Q: The target is a PepSY domain-containing protein from Alicyclobacillaceae.

Target sequence: MAPNQPSDTTTASSVSPAYIMDAPEEHGENREFNIRSSVQVSREALRDAYVASRTAYTDKLKKYAKCSQADATKAITAAHPGMKVSHVQLRNIRTSLVYVGVAEDDEDRYLCVVDAGNGKLLLDKPLPTHHERVFADSK

Starting minibinder: QSPEEMTKRELEYPIKELKFLDPEKYDLVMSMIDRMKNMNEDQNFETFQRIQDIIFTAMVVAAERASQ

The predicted pose of the binder on its target:
């Protein structure tokens, strides 16, 4: 196989399964997120969780978490009193095990990330509101 | 359960957010999910991880723009 030059049409798909997938670097998948949890789960352990149950990936990750979804919700509520906290889910960001959720009210929304080990808020940033989307779509 | 169905279920809310935040990346993710039908187990795992990265990156990018 010639080098992967502009002739991506040279059927490199028969060379490696990874060739079939899009290049994640060009879509920001390799971006360093300034998010580091006190719980790190190796790619091998993530793969074992994935393979062990196709119906329960997130449930397989729970054994590595040292705080609960309720603890994560509490941390987000403390940062955003009076807001609705929703969609709190245990997930991995690369090797960092975290809870990701959203806090929102009529005015604002926030993307929140909580350390699955110690329950501390690692990320808290505003998100575009659904009001902006609804108004734009109605035009 | 098939890999594509599992991915849609486990990432249901993130995928809905992606559609709102970045429709172009949403179309990419949905095409990646569809291609999982023809992938082996290792490819499915890597694709699942890539999908998570695409979605979370899009959320962070949207958040950075909202912070400006």
């Amino acid at each position: 196989m010639a080098p992967n030059q502009p002739s991506d049409t040279t059927t490199a798909s028969s060379v490696s399964p990874a060739y079939i997938m899009d290049a994640p670097e060009e879509h920001g998948e390799n971006r360093e997120f300034n998010i580091r949890s006190s719980v790190q789960v190796s790619r091998e352990a993530l793969r074992d969780a994935y393979v062990a149950s196709r119906t329960a990936y997130t449930d397989k990750l729970k054994k590595y978490a040292k705080c609960s979804q309720a603890d994560a919700t509490k941390a987000i509520t403390a940062a955003h009193p009076g807001m609705k906290v929703s969609h709190v889910q245990l997930r991995n960001i690369r090797t960092s095990l975290v809870y990701v959720g959203v806090a929102e009210d009529d005015e604002d929304r926030y993307l929140c990330v909580v350390d699955a080990g110690n329950g501390k808020l690692l990320l808290d940033k505003p998100l575009p509101t659904h009001h902006e989307r609804v108004f734009a779509d109605s035009k | 359960q098939s890999p594509e169905e599992m991915t849609k279920r486990e990432l249901e809310y993130p995928i809905k957010e992606l559609k709102f935040l970045d429709p172009e990346k949403y179309d990419l993710v949905m095409s990646m999910i569809d291609r999982m039908k023809n992938m082996n187990e290792d490819q499915n795992f890597e694709t699942f991880q890539r999908i998570q990265d695409i979605i979370f990156t899009a959320m962070v990018v949207a958040a950075e723009r909202a912070s400006q």

All structures and binding effects here are computed, not measured.

What does p.Phe56Trp do to the binder?

A: It is predicted to be harmful. On the binder's third helix, Phe56 lies against target Phe33, Ile35, Ile93 and Val113. Tryptophan keeps Phe33 and Ile93 but trades the others for Arg91 and Val100, so the larger ring may fit this hydrophobic patch less well.

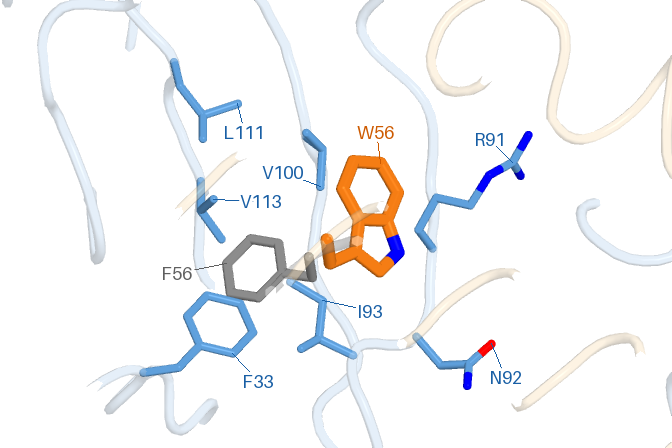
Binder edit p.Phe56Trp near target Phe33, Arg91 and Ile93, with the old side chain gray, the new one orange and target residues blue. The close-ups each come from a single predicted structure, whose polar contacts are dashed; some don't hold up in repeat predictions, and the text doesn't count them.

Q: What about p.Glu41Trp/p.Phe45Gln?

A: The pair is predicted to be very harmful, leaving no reliable placement. Binder Glu41 forms a salt bridge with target Arg54, while binder Phe45 rests on the target's Arg43, Leu46, Arg47 and Tyr50. Losing either the charge or the aromatic ring could be responsible.

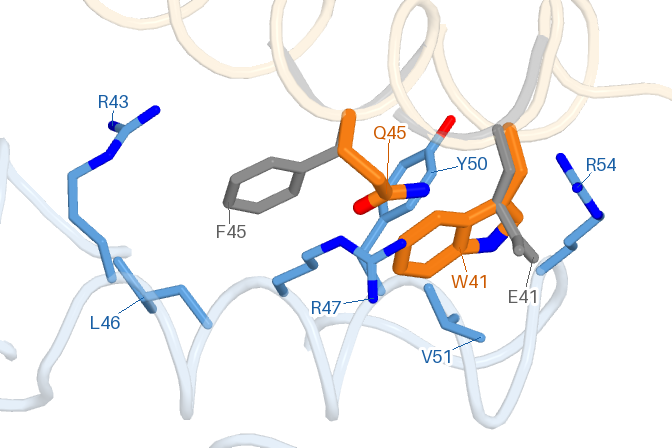
Edits p.Glu41Trp/p.Phe45Gln overlaid on the earlier pose, near target Arg47, Tyr50 and Arg54.

Q: How does p.Tyr13Leu/p.Met36Ile/p.Gln52Arg fare?

A: This mutant is predicted to be very harmful, and its position is uncertain. In the starting design, first-helix Tyr13 meets target His87 and Val102, Met36 grazes target Tyr50, and Gln52 hydrogen-bonds to target Asn92. Arginine may be unwelcome so near target Arg91, but no edit is isolated.

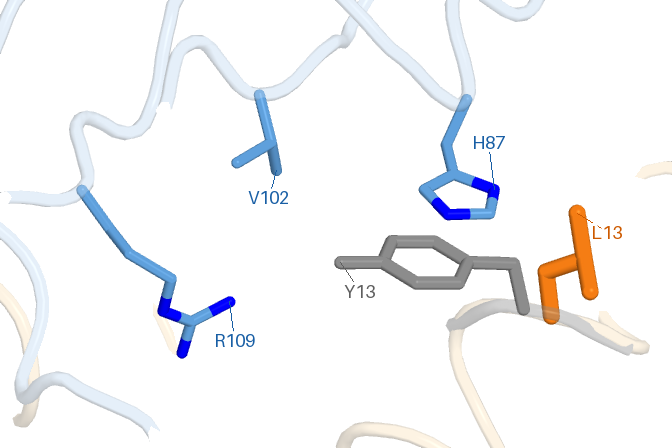
Edit p.Tyr13Leu overlaid on the earlier pose, beside target His87 and Val102.

Q: And p.Lys19Arg/p.Glu24Asp/p.Arg50Ser?

A: These are predicted to be harmless but bring no gain, so they are not kept. The first two preserve charge at binder positions with little or no target contact. Serine gives up binder Arg50's hydrogen bond to the target's Asp22 backbone and its contact with Pro24, which appear dispensable.

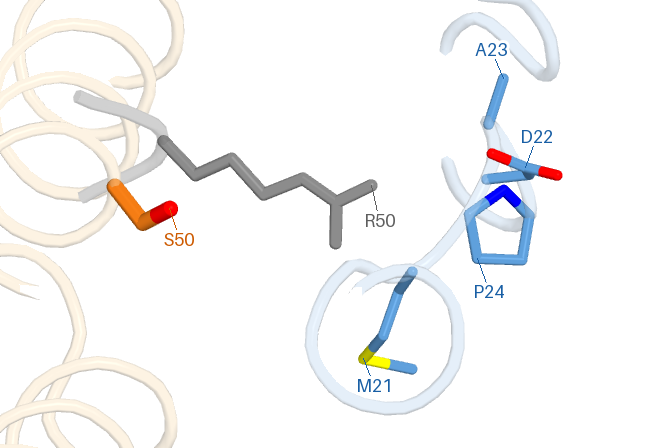
Edit p.Arg50Ser near target Asp22 and Pro24.

Q: What happens with p.Glu46Phe/p.Glu64Ala?

A: Together they are predicted to be severely harmful, with no dependable pose. These third-helix glutamates pair with target Arg43 and Arg31, respectively, and neither replacement can form a salt bridge.

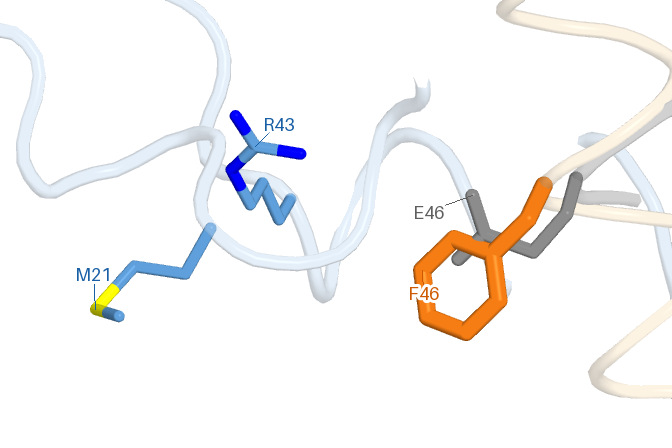
Edit p.Glu46Phe near target Met21 and Arg43.

Q: How about p.Tyr13Gln/p.Gln49Met?

A: The mutant is predicted to be harmful and cannot be placed with confidence. Binder Tyr13 loses the ring that meets target His87 and Val102. Methionine also lacks the amide through which binder Gln49 hydrogen-bonds to target Tyr57 and Asn92. Either loss could matter.

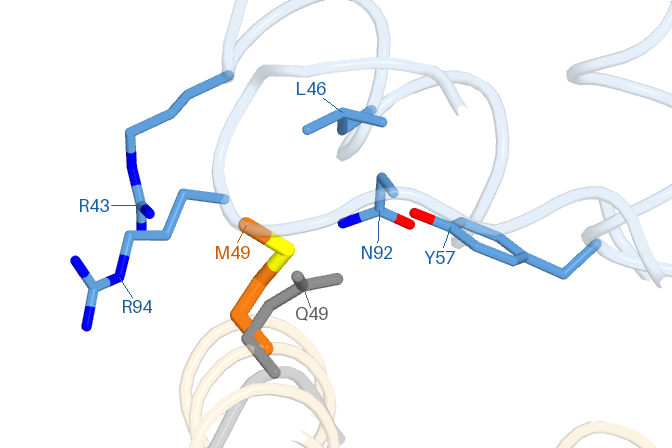
Edit p.Gln49Met near target Tyr57 and Asn92.

Q: What comes of p.Arg35Met/p.Phe45Leu/p.Ala62Leu?

A: The combination is predicted to be very harmful, and the binding mode is unresolved. Binder Arg35 has no lasting target contact. Leucine may cover target Leu46 and Tyr50 less well than Phe45 does, or crowd target Pro128, where the binder's small Ala62 sits.

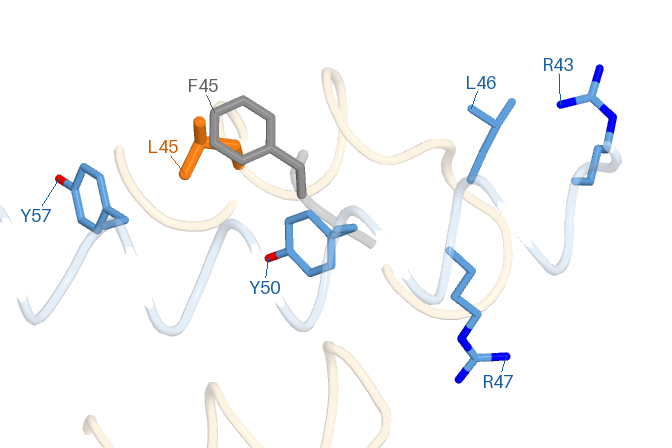
Edit p.Phe45Leu near target Arg43, Leu46, Arg47 and Tyr50.

Q: What of p.Tyr13Leu/p.Asn44Trp/p.Thr57Tyr?

A: It is predicted to be strongly harmful, with no trustworthy pose. Binder Asn44 touches target Tyr50 and binder Thr57 touches target Phe33, and large rings might not fit there. Binder Tyr13 is replaced again too, though always alongside other edits.

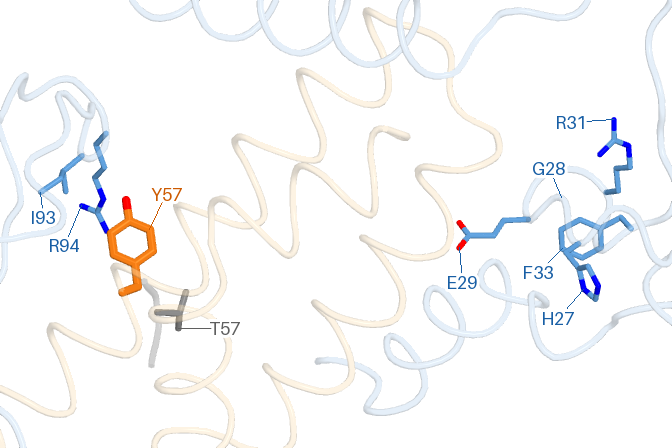
Edit p.Thr57Tyr near target Arg31 and Phe33.

Q: How does the binder take p.Arg9Gln/p.Pro14Lys?

A: These first-helix edits are predicted to be very harmful and leave the docking uncertain. Binder Arg9 hydrogen-bonds to the backbone of target Thr55, and binder Pro14 rests on target Arg91. Lysine would put like charges together, a plausible but unproven cause.

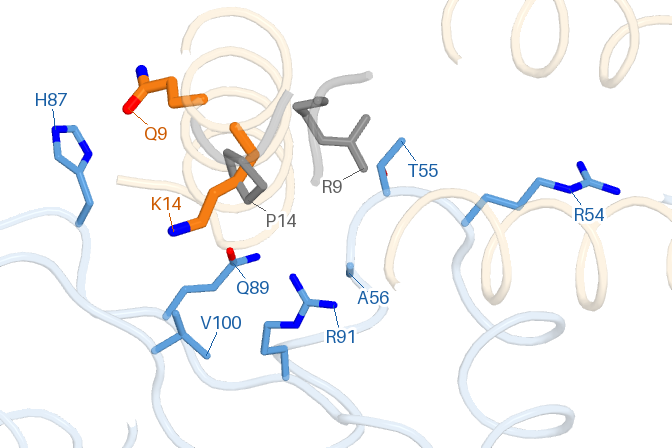
Edits p.Arg9Gln/p.Pro14Lys near target Thr55 and Arg91.

Q: And p.Phe20Asn/p.Asn44Lys?

A: This pair is predicted to be highly harmful, with no convincing pose. Binder Phe20 spreads over target Pro128, Thr129, His130 and Arg133, which a small polar asparagine would struggle to cover. The effect of lysine beside target Tyr50 cannot be separated out.

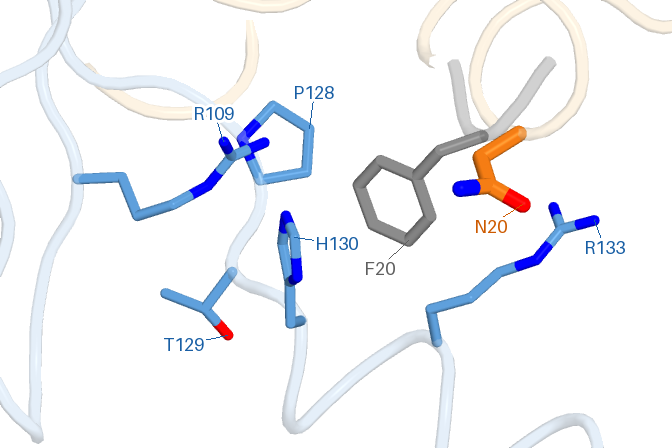
Edit p.Phe20Asn overlaid on the earlier pose, near target Pro128, His130 and Arg133.

Q: What does p.Asp53Val do?

A: Even alone, it is predicted to be very harmful, and no reliable pose emerges. Binder Asp53 forms a salt bridge with target Arg94. Valine removes the charge and, being branched near the backbone, may also suit the third helix poorly.

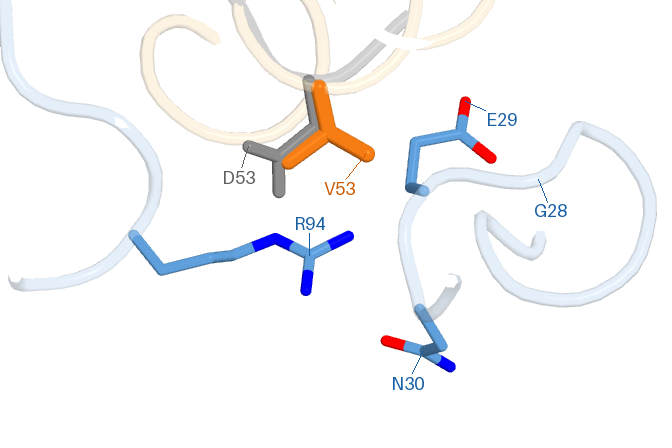
Edit p.Asp53Val overlaid on the earlier pose, near target Asn30 and Arg94.

Q: How does p.Phe45Leu/p.Phe48Tyr/p.Phe56Leu turn out?

A: The trio is predicted to be very harmful, with the placement in doubt. The leucines shrink the binder rings that meet target Tyr50 and Ile93, respectively. Tyrosine adds a hydroxyl where binder Phe48 nestles against target Tyr50 and Tyr57. Any of these could disturb the hydrophobic fit.

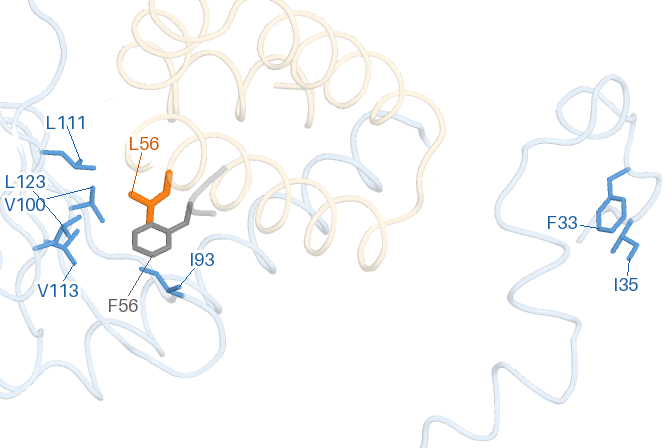
Edit p.Phe56Leu near target Phe33, Ile35, Ile93 and Val113.

Q: What about p.Thr7Val?

A: It is predicted to be helpful and becomes the running best. Neither residue makes steady target contact from this first-helix position. Neighboring Met6 gains contact with target Tyr57, while binder Gln52 loses its hydrogen bond to target Asn92. The contacts do not clearly explain the gain.

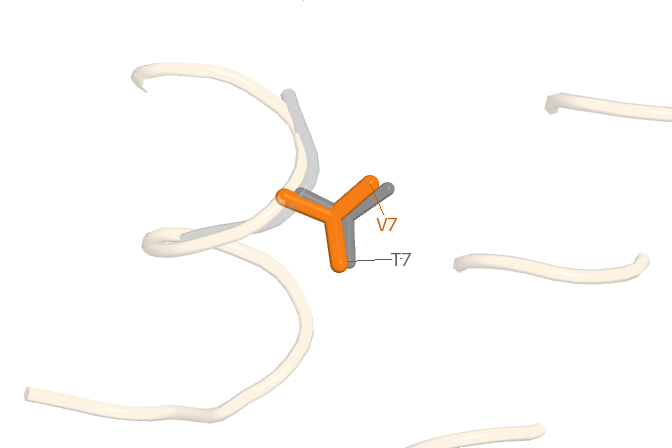
Edit p.Thr7Val, with no target residue close enough to draw.

Q: What does p.Asn44Leu/p.Gln52Ser do on that background?

A: The mutant is predicted to be very harmful and has no assured pose. Binder Asn44 touches target Tyr50, and binder Gln52 now only brushes target Tyr57 and Asn92. Such modest contacts do not account for so large a drop.

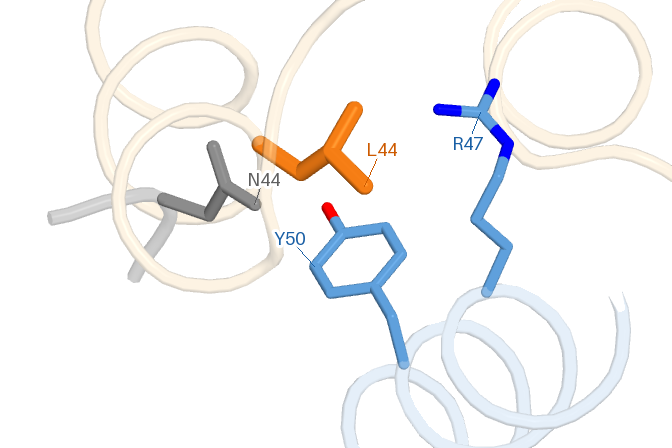
Edit p.Asn44Leu near target Arg47 and Tyr50.

Q: And p.Pro23Leu/p.Leu28Glu/p.Asp42Ser?

A: They are predicted to be harmful. The first two, on the binder's second helix, lose only glancing contacts, but serine abandons Asp42's salt bridge to target Arg47. Binder Phe56 also loses target Phe33 and Val113, and binder Glu64 loses target Arg31, suggesting a wider shift.

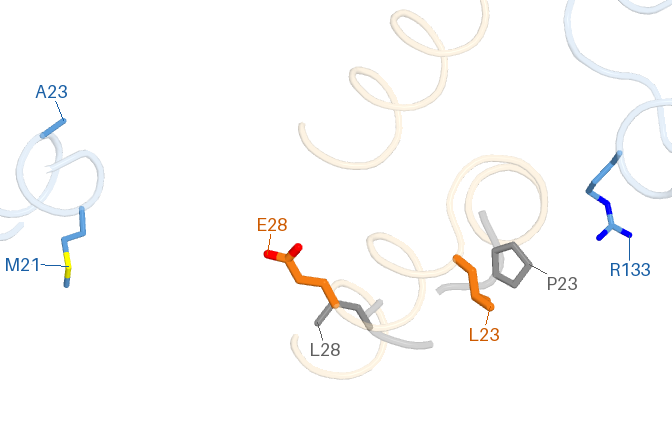
Edits p.Pro23Leu/p.Leu28Glu near target Ala23 and Arg133.

Q: How does p.Thr57Glu fare?

A: This edit is predicted to be harmful. In the running best, binder Thr57 lies against target Arg31 and Phe33, whereas glutamate only skims Phe33, perhaps because its charge suits an aromatic surface poorly. Binder Gln52 regains its bond to target Asn92, but binder Glu10 loses a backbone hydrogen bond to target Arg91.

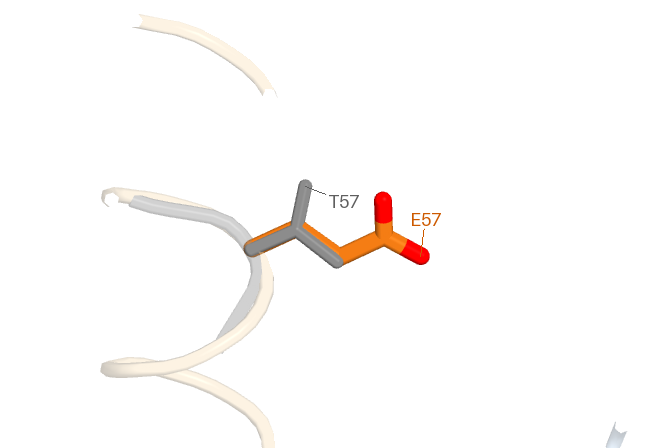
Edit p.Thr57Glu, with the old binder overlaid on the new pose and no target residue close enough to draw.

Q: What happens with p.Gln1Pro?

A: It is predicted to be harmful. At the binder's tip, proline rests on target Arg54, which glutamine only grazes. Binder Arg50 and Gln52 also gain contacts with target Ala23 and Asn92, respectively, so the contacts leave the decline unexplained.

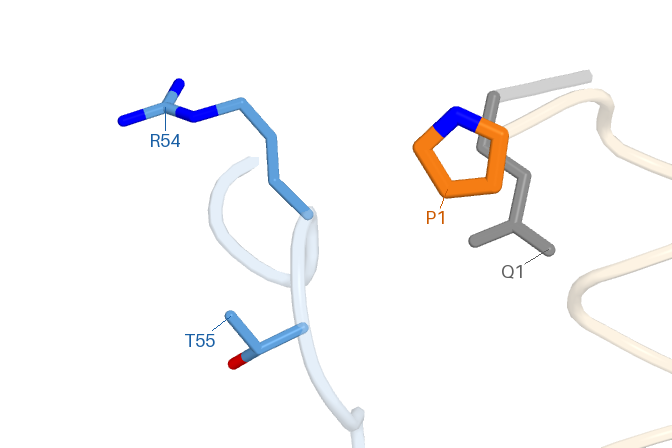
Edit p.Gln1Pro near target Arg54 and Thr55.

Q: What about p.Pro14Glu/p.Pro23Gly/p.Asn44Arg?

A: The combination is predicted to be helpful, and all its edits join the running best. Binder Glu14 forms a salt bridge with target Arg91, which binder Leu11 now touches too, though binder Met6 loses target Tyr57. Gly23 makes no steady contact, and Arg44 keeps the contact with target Tyr50. Charge pairing is an attractive explanation, given the earlier result with lysine at 14, but neither edit was tested alone.

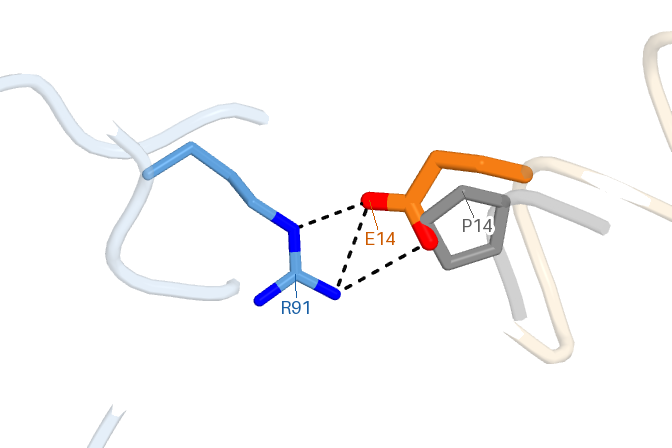
Edit p.Pro14Glu beside target Arg91.

Q: And p.Glu41Lys/p.Val60Phe?

A: This pair is predicted to be helpful and is carried forward. Binder Val60 barely reaches target Leu111 and Leu123, while phenylalanine settles against both, plus Phe33, Ile35 and Ile93. Binder Phe56 shifts from target Ile35 toward Arg91 and Val100, and binder Gln52 bonds to target Asn92 again. Lys41 gives up contact with target Val51 and only brushes Tyr50. The binder also loses Asp53's salt bridge and Arg9's hydrogen bond. Fuller hydrophobic packing probably outweighs these losses, although the edits are not separated.

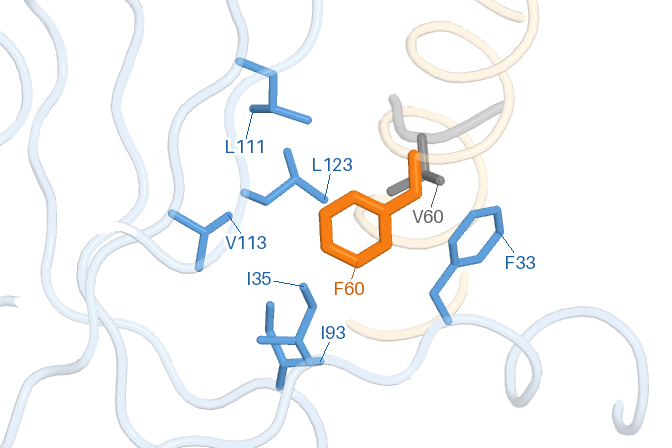
Edit p.Val60Phe among target Phe33, Ile35, Ile93, Leu111 and Leu123.

Q: Which design is best overall?

A: The one carrying p.Thr7Val/p.Pro14Glu/p.Pro23Gly/p.Glu41Lys/p.Asn44Arg/p.Val60Phe. It is predicted to be far better than the start, with a confidently modelled interface.

Its sequence: QSPEEMVKRELEYEIKELKFLDGEKYDLVMSMIDRMKNMNKDQRFETFQRIQDIIFTAMFVAAERASQ

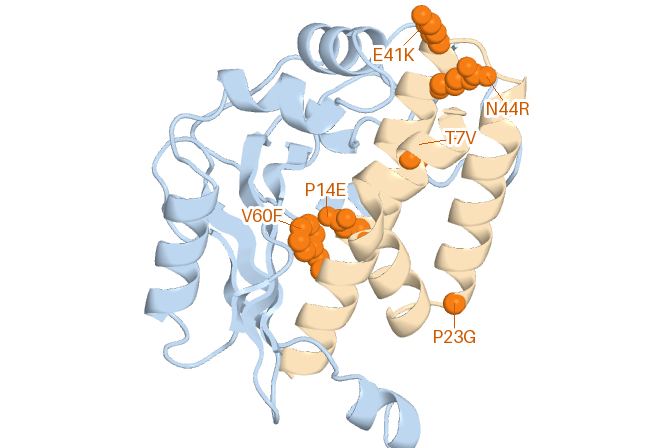
The final complex, with the target pale blue, the binder pale orange and side chains that differ from the start as orange spheres.

Q: What does this target want from a binder?

A: The predictions favor aromatic side chains on the first and third helices. Binder Phe56 and Phe60 cover the hydrophobic patch around target Val100, Ile93 and Leu111, and Phe45 and Phe48 meet target Tyr50. Binder Tyr13 lies on target His87 and Val102, and Phe20 on target His130 and Arg133.

Around these, they favor acidic partners for the target's positive charges: binder Glu14, Glu17, Asp42, Glu46 and Glu64 pair with target Arg91, Arg109, Arg47, Arg43 and Lys125, respectively. Polar binder residues supply hydrogen bonds, Glu10 to target Thr58, and Gln49 and Gln52 to target Asn92. Valine is preferred to threonine at binder position 7, for unclear reasons.

The single edits to avoid in the binder are tryptophan at 56, valine at 53, glutamate at 57 and proline at 1. Replacing the rings at 13, 20 or 45, or facing target Arg91 with lysine, also looks unfavorable, though that evidence comes only from combined edits.